# Side chains at the interface: a minibinder for a Clytia transposase-domain protein

We began with a 74-residue minibinder that laid its N-terminal loop and two helices against an ISXO2-like transposase domain-containing protein from Clytia hemisphaerica. All structures and binding outcomes here were computed, with no experimental measurements behind them.

Target sequence: GGANFVVQIDESQFHHRQRGGRGRRAQAPVWVFGLADTQYTPAKGYMEIVNRRNRPTLTAVINRVLNPNSVIHSDEWRAYNRLRNFVPNCIQHDTVNHTYNFVDPLTGAHTQNIESYWNRFKLKLKAMKGVERANLQSYMNEFMWRDWYGLDQTFDNIINRINIDYPQA

Starting binder: SIKKYKDINGKEMRKIGLKILIRRLKKFVKIAKKILKKKGLSEKEIKKIILDPLGYLVRQFDFDGKDVDYEKLL

The two are predicted to dock like this:
Amino acid sequence: GGANFVVQIDESQFHHRQRGGRGRRAQAPVWVFGLADTQYTPAKGYMEIVNRRNRPTLTAVINRVLNPNSVIHSDEWRAYNRLRNFVPNCIQHDTVNHTYNFVDPLTGAHTQNIESYWNRFKLKLKAMKGVERANLQSYMNEFMWRDWYGLDQTFDNIINRINIDYPQA
Amino acid sequence: SIKKYKDINGKEMRKIGLKILIRRLKKFVKIAKKILKKKGLSEKEIKKIILDPLGYLVRQFDFDGKDVDYEKLL
Repeated sequence: GGANFVVQIDESQFHHRQRGGRGRRAQAPVWVFGLADTQYTPAKGYMEIVNRRNRPTLTAVINRVLNPNSVIHSDEWRAYNRLRNFVPNCIQHDTVNHTYNFVDPLTGAHTQNIESYWNRFKLKLKAMKGVERANLQSYMNEFMWRDWYGLDQTFDNIINRINIDYPQA
Repeated sequence: SIKKYKDINGKEMRKIGLKILIRRLKKFVKIAKKILKKKGLSEKEIKKIILDPLGYLVRQFDFDGKDVDYEKLL
């Protein structure tokens, strides 16, 4: 680690499809808590459904996921107050007030990478015309796995190598 | 920084990863066989050629021959 490895945290609401829900909007939005590791471009992340947005719930997730010596950037959600007291791996926490700023003018803090991460996943859900609540975490897990491992690029590279190494006779 | 995805909730993540990997390996074998058949190679030659890349791909995703039956894929 090091101070250069900013992790952005954020909560986002996801809507889900009701069982048999053709023609109806999802009724019960679901909160998802996420972390985006900005050492990667685009950022790689972790996301998990949470039943509550309070300090004990969110800091438990952070403490499972965060590496030592990390800088956290977030919005000003009240559960993040005094975050360093509850997250030993966090050495610095800076916030941005989204009422007035996209980027905090004093510290440079922002959450644009976790927001982009949300948008990438939400586009997948939109292409699927939503998913049932029972399946949402499973789709999040698959998205995370594919994003971390770069699965399609690795396979494409090997196919290209076979094509080169065995030219048409 | 955050932990790599595989290091979080290991058993569940490993099951998801293995399922995804096997599905993609089947697609890989199908594509590779089609390419190599068009180049005039025999079925025996094709299976020998594909075996090493299969092993490589499996190891790149932190699995091995205990997790994946190569003979079943070929």

In the binder's loop, I2 nestled among target V7, L35, V65 and W148, and Y5 lay against target M144, W145 and W148. The first helix ran from target N141 to Y166, placing its R23 and R24 near charged target residues. The second brought L57 and F61 onto a largely hydrophobic surface around target F155.

Each variant was made from, and compared with, the best design at that point, which we called the parent sequence.

## F63V

F63V, in the binder loop after the second helix, reduced predicted binding. The phenylalanine had only grazed target W145, and valine made no lasting contact. Binder K6 also came away from target Y149, so the ring may have helped position its surroundings.

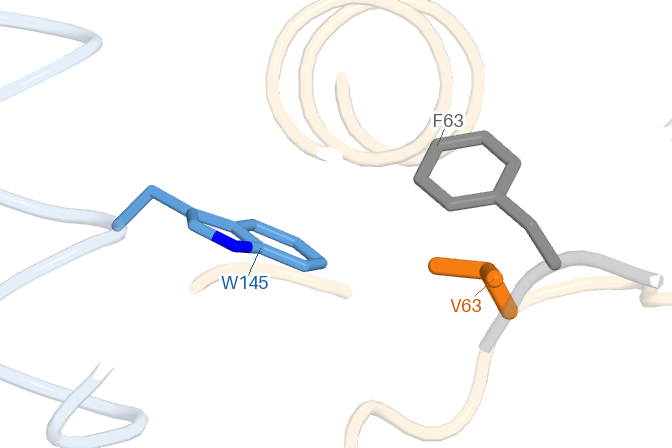
F63V beside target W145, with the old side chain in gray, the new one in orange and the target in blue. In every panel, a dashed line is a polar contact in that particular model; some don't hold up in repeat predictions, and the text doesn't count them.

## F61R

With F61R, in the second helix, predicted affinity decreased. Phenylalanine had spread across target W145, Y149, L151, T154 and F155, whereas arginine kept only F155. A flexible, charged side chain was probably a poor replacement for a flat ring on such a nonpolar surface.

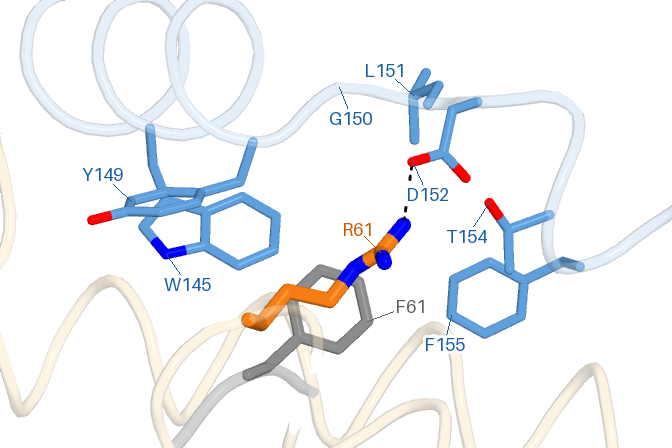
F61R among target W145, Y149, L151, T154 and F155.

## R24E

R24E reversed a charge on the first helix, and predicted binding was weaker. Arginine had formed salt bridges with target D152 and D156. Glutamate still touched target L151 and F155 and paired with target R146, but it sat near the negative D152. That repulsion and the lost bridges may have outweighed the new pairing.

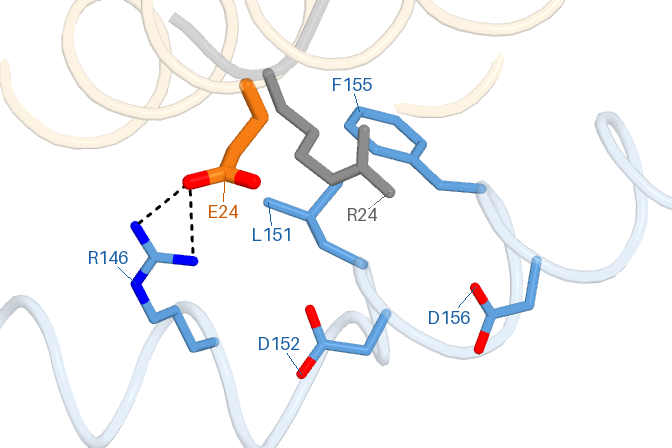
R24E with target R146, L151, D152, F155 and D156.

## L57F+F61I

L57F+F61I, both in the second helix, was predicted to diminish binding. Binder F57 kept leucine's contacts and added target L151, but binder I61 touched only L151, giving up target W145, Y149, T154 and F155. A ring one turn earlier apparently could not cover the same ground, although neither substitution was tested alone.

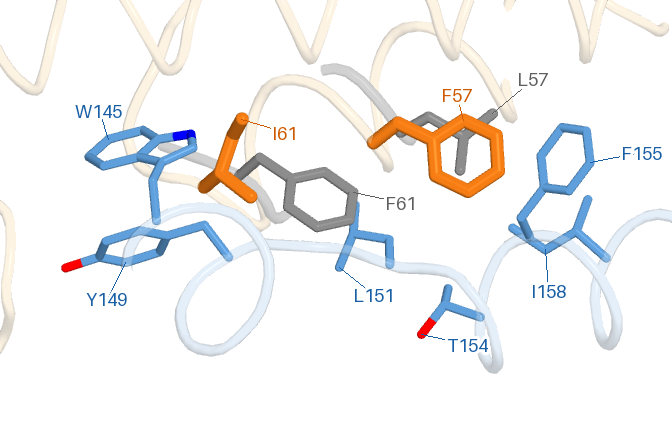
L57F+F61I against target W145, Y149, L151, T154, F155 and I158.

## S1Y+I20L

S1Y+I20L, at the N-terminus and in the first helix, made the design less likely to bind, by the model. Tyrosine reached target F5 and gained a backbone hydrogen bond to target D37, but the bond to target S70 and part of the network with target N67 disappeared. Binder L20 lost isoleucine's contact with target L151. Either site could have been responsible.

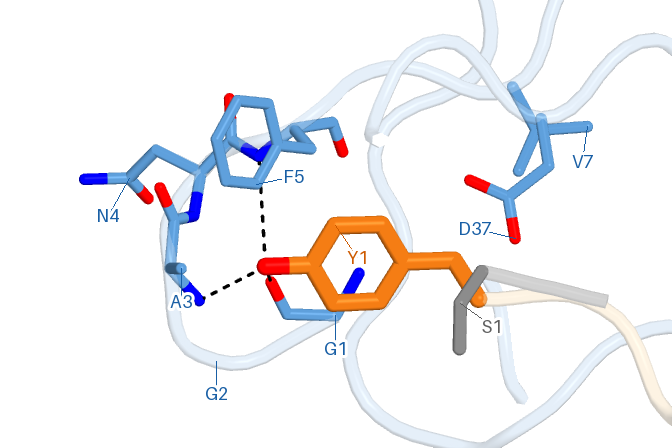
S1Y near the target's N-terminal residues, including F5 and V7, and target D37.

## R23Y

R23Y, on the first helix, left predicted binding essentially unchanged, and the parent sequence was retained. Arginine had paired with target E142 while lying close to the positive target R146. Tyrosine engaged neither, so losing an attraction and a repulsion together may have roughly cancelled out.

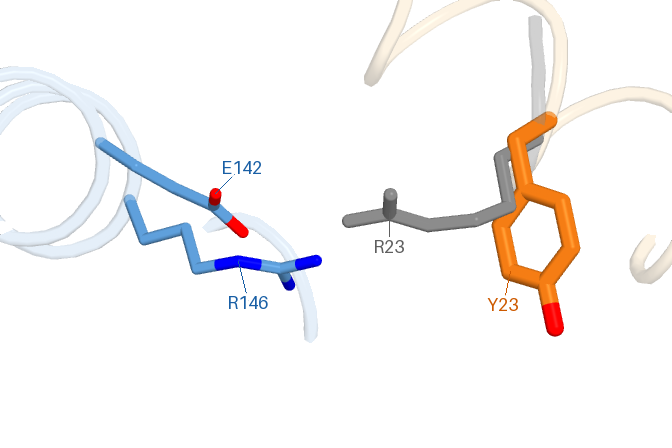
R23Y with target E142 and R146.

## Y5L

With Y5L, in the N-terminal loop, predicted affinity increased, and this variant became the parent sequence. Leucine kept target M144, W145 and W148 while giving up tyrosine's contacts with target Y46 and N141, including a hydrogen bond. Binder N9 now hydrogen-bonded to target Y46 and R64, and binder K6 shifted from target Y149 to W145. The smaller side chain seemed to let the whole loop settle differently.

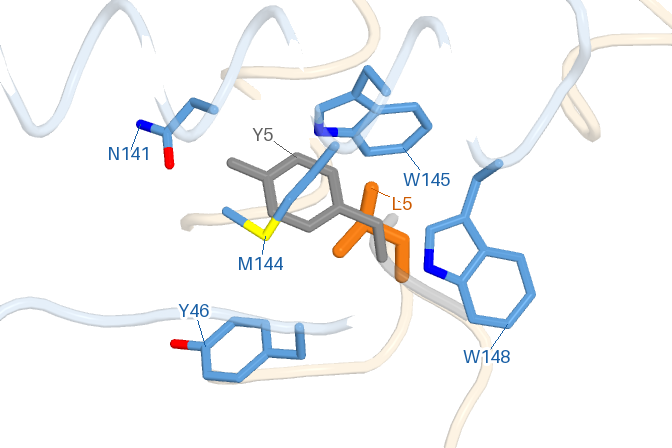
Y5L among target Y46, N141, M144, W145 and W148.

## K6E+K11E

K6E+K11E, in the N-terminal loop and first helix, reduced predicted binding. Binder position 6 traded its contact with target W145 for a hydrogen bond to target Y149, while position 11 had no stable partner before or after. Binder N9 lost target R64, and binder M13 lost W145. Poorer coverage of the tryptophan or the shift in overall charge could have contributed.

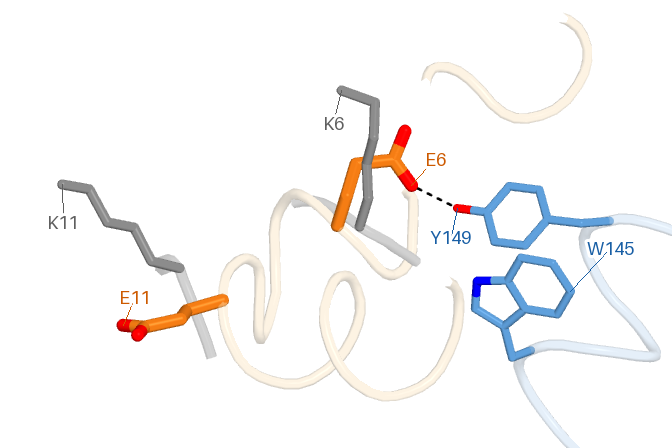
K6E+K11E with target W145 and Y149.

## G17N

Predicted binding was weaker after G17N, in the first helix. Glycine had scarcely reached target W145. Asparagine rested against it, but binder K6 and M13 both left that ring, and binder D62 no longer leaned on target Y149. The added side chain probably took room that its neighbors had been using.

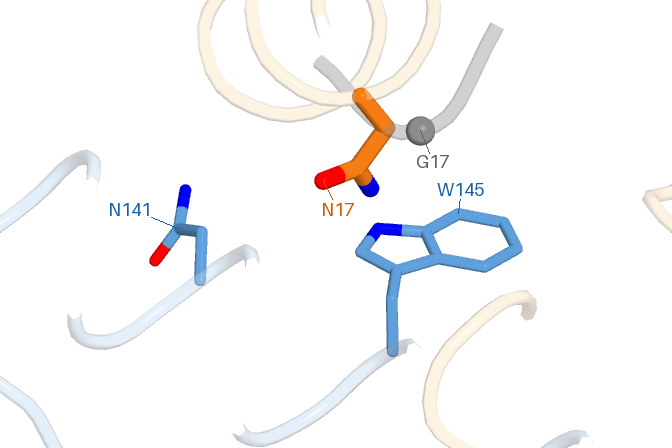
G17N beside target N141 and W145.

## I2N+L57W

I2N+L57W, in the N-terminal loop and second helix, sharply decreased predicted affinity. The variant could not be placed reliably on the target, so its contacts were unknown. In the parent sequence, I2 had filled a mostly hydrophobic pocket, and L57 had met target F155 and I158. Burying a polar amide, fitting a bulky tryptophan, or both may have been too costly.

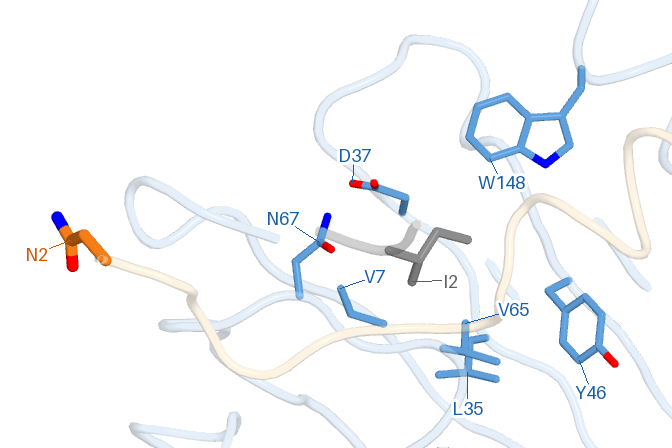
I2N, with the variant laid onto the parent sequence's pose, among target V7, L35, D37, V65, N67 and W148.

## K6M+I20Q

K6M+I20Q, in the N-terminal loop and first helix, was predicted to diminish binding. Methionine engaged target Y149 where lysine had touched W145. Glutamine kept target W145 but exchanged isoleucine's contact with target E142 for a hydrogen bond to target R146. Binder N9 lost its bonds to target Y46 and R64, a loss the new contacts perhaps failed to repay.

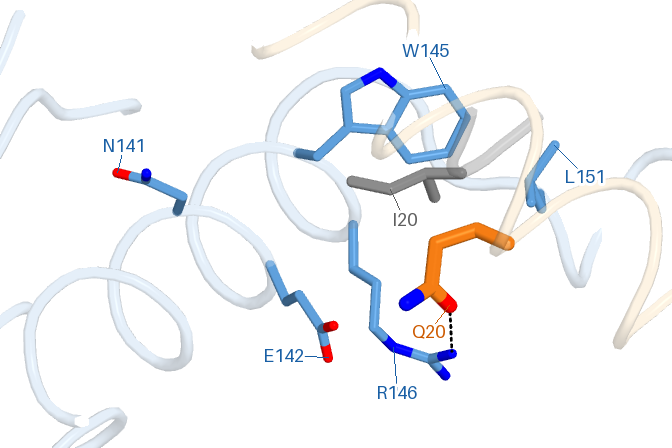
I20Q with target N141, E142, W145, R146 and L151.

## G17D+R23M

G17D+R23M, both on the first helix, greatly reduced predicted binding. Aspartate hydrogen-bonded to target W145, while binder I20 lost its hold on that ring. Methionine gave up the salt bridge to target E142. Since R23Y had shed that bridge at no evident cost, suspicion fell on bulk and charge at position 17, though the pair could not prove it.

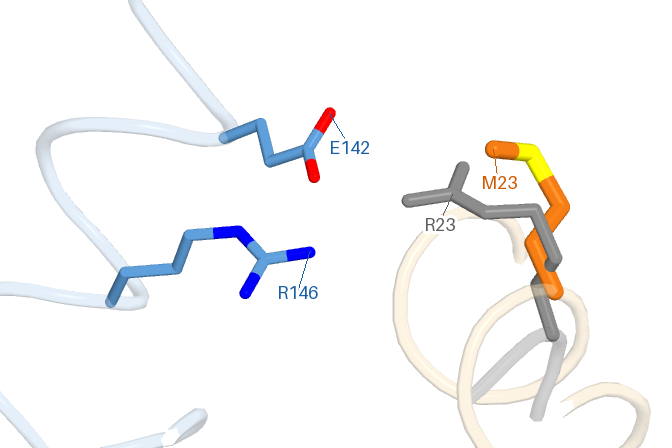
R23M with target E142 and R146.

## L5F+F63L

The loop substitutions L5F+F63L left the design much less likely to bind, by the model. Binder F5 kept leucine's partners and reached target N141, as tyrosine had, and binder N9 again lacked its bond to target Y46. Binder L63 lost phenylalanine's contact with target W145. Earlier single substitutions suggested that both an aromatic ring at 5 and a smaller residue at 63 could have hurt.

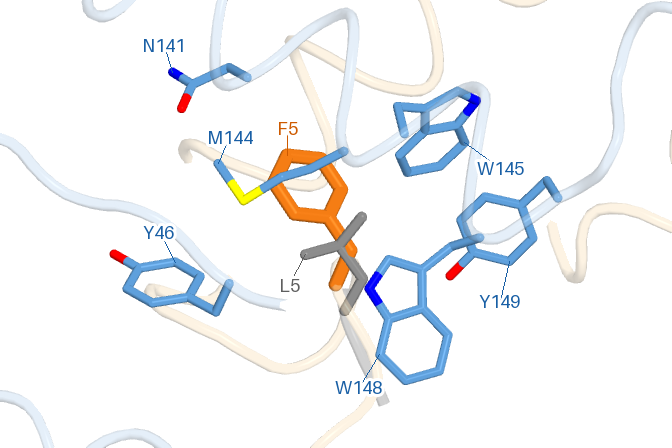
L5F among target Y46, N141, M144, W145, W148 and Y149.

## R24D+I31K

R24D+I31K, both on the first helix, improved predicted binding, and the pair joined Y5L in the parent sequence. Arginine had bridged to target D152 but lain near the like-charged target R146. Aspartate paired with R146 instead and still touched target F155. Lysine preserved isoleucine's contact with target I159, presumably through its hydrocarbon stem, and binder K39 gained a hydrogen bond to target N163.

R24E had also paired with R146, yet had weakened predicted binding, so charge reversal alone was not the explanation. The shorter aspartate may have stayed clearer of D152, but I31K or the presence of Y5L could also have mattered.

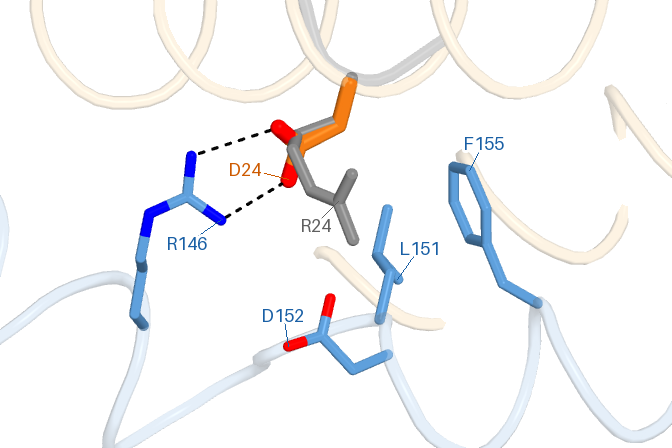
R24D with target R146, L151, D152 and F155.

## G17N on Y5L+R24D+I31K

When G17N was made in this parent sequence, predicted binding was far weaker. Asparagine again pressed against target W145, which glycine had only brushed, and binder K6 and M13 again lost that ring. Binder I20 also left target E142. The repeated pattern supported crowding, though the contacts did not clearly explain the larger penalty.

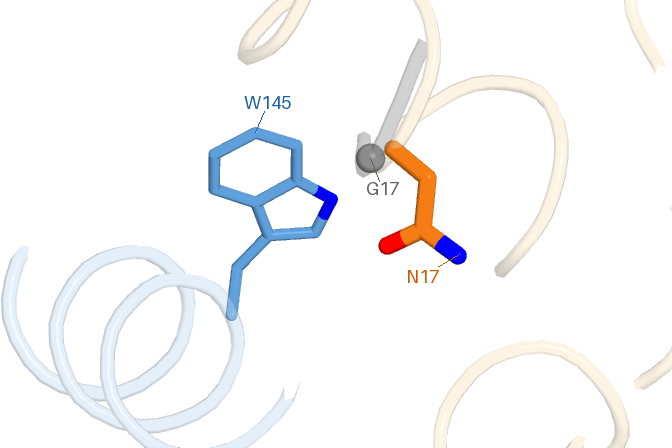
G17N beside target W145.

## I8W+Q60Y

With I8W+Q60Y, in the N-terminal loop and second helix, predicted affinity decreased steeply. Tryptophan kept target Y46 and V65 and added M144 and W148, but binder I2 lost V65 and binder N9 lost its bonds to target Y46 and R64. Tyrosine retained contact with target T154 while forfeiting glutamine's hydrogen bonds to that residue and to the backbone of target G150. The extra bulk appeared to come at the expense of more specific interactions.

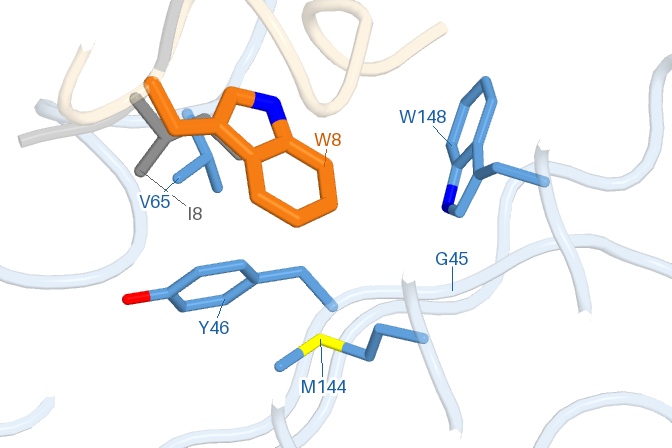
I8W among target G45, Y46, V65, M144 and W148.

## Y5L+R24D+I31K and the target's preferences

The best design overall carried Y5L+R24D+I31K. Its predicted binding was much stronger than that of the starting design, and its interface was modelled with confidence.

Final binder: SIKKLKDINGKEMRKIGLKILIRDLKKFVKKAKKILKKKGLSEKEIKKIILDPLGYLVRQFDFDGKDVDYEKLL

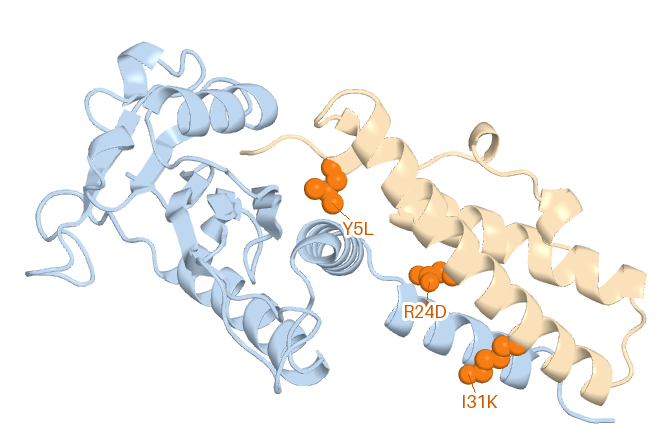
The whole final complex, with the target in pale blue, the binder in pale orange and the side chains of Y5L+R24D+I31K as orange spheres.

In the binder's N-terminal loop, the predictions favored aliphatic side chains: I2 in the pocket around target V7 and L35, L5 against target M144, W145 and W148, and I8 on target Y46 and V65. Hydrogen bonds from binder S1, K3 and N9 accompanied them.

Along the helices, binder F28, L36 and L57 covered the target's hydrophobic stretch from F155 to Y166, and binder Q60 supplied hydrogen bonds. Around target W145, the predictions favored phenylalanine at binder positions 61 and 63 and glycine at 17. Aspartate at 24, facing target R146, was favored in combination with K31, while position 23 tolerated tyrosine.

The changes to avoid, by these predictions, were an aromatic ring at 5, an added side chain at 17, glutamate at 24 and removal of the ring at 61 or 63. Paired substitutions also cast doubt on a polar residue at 2 and on bulky aromatics at 8, 57 and 60. For this target, a new contact had to be weighed against the neighboring contacts it displaced.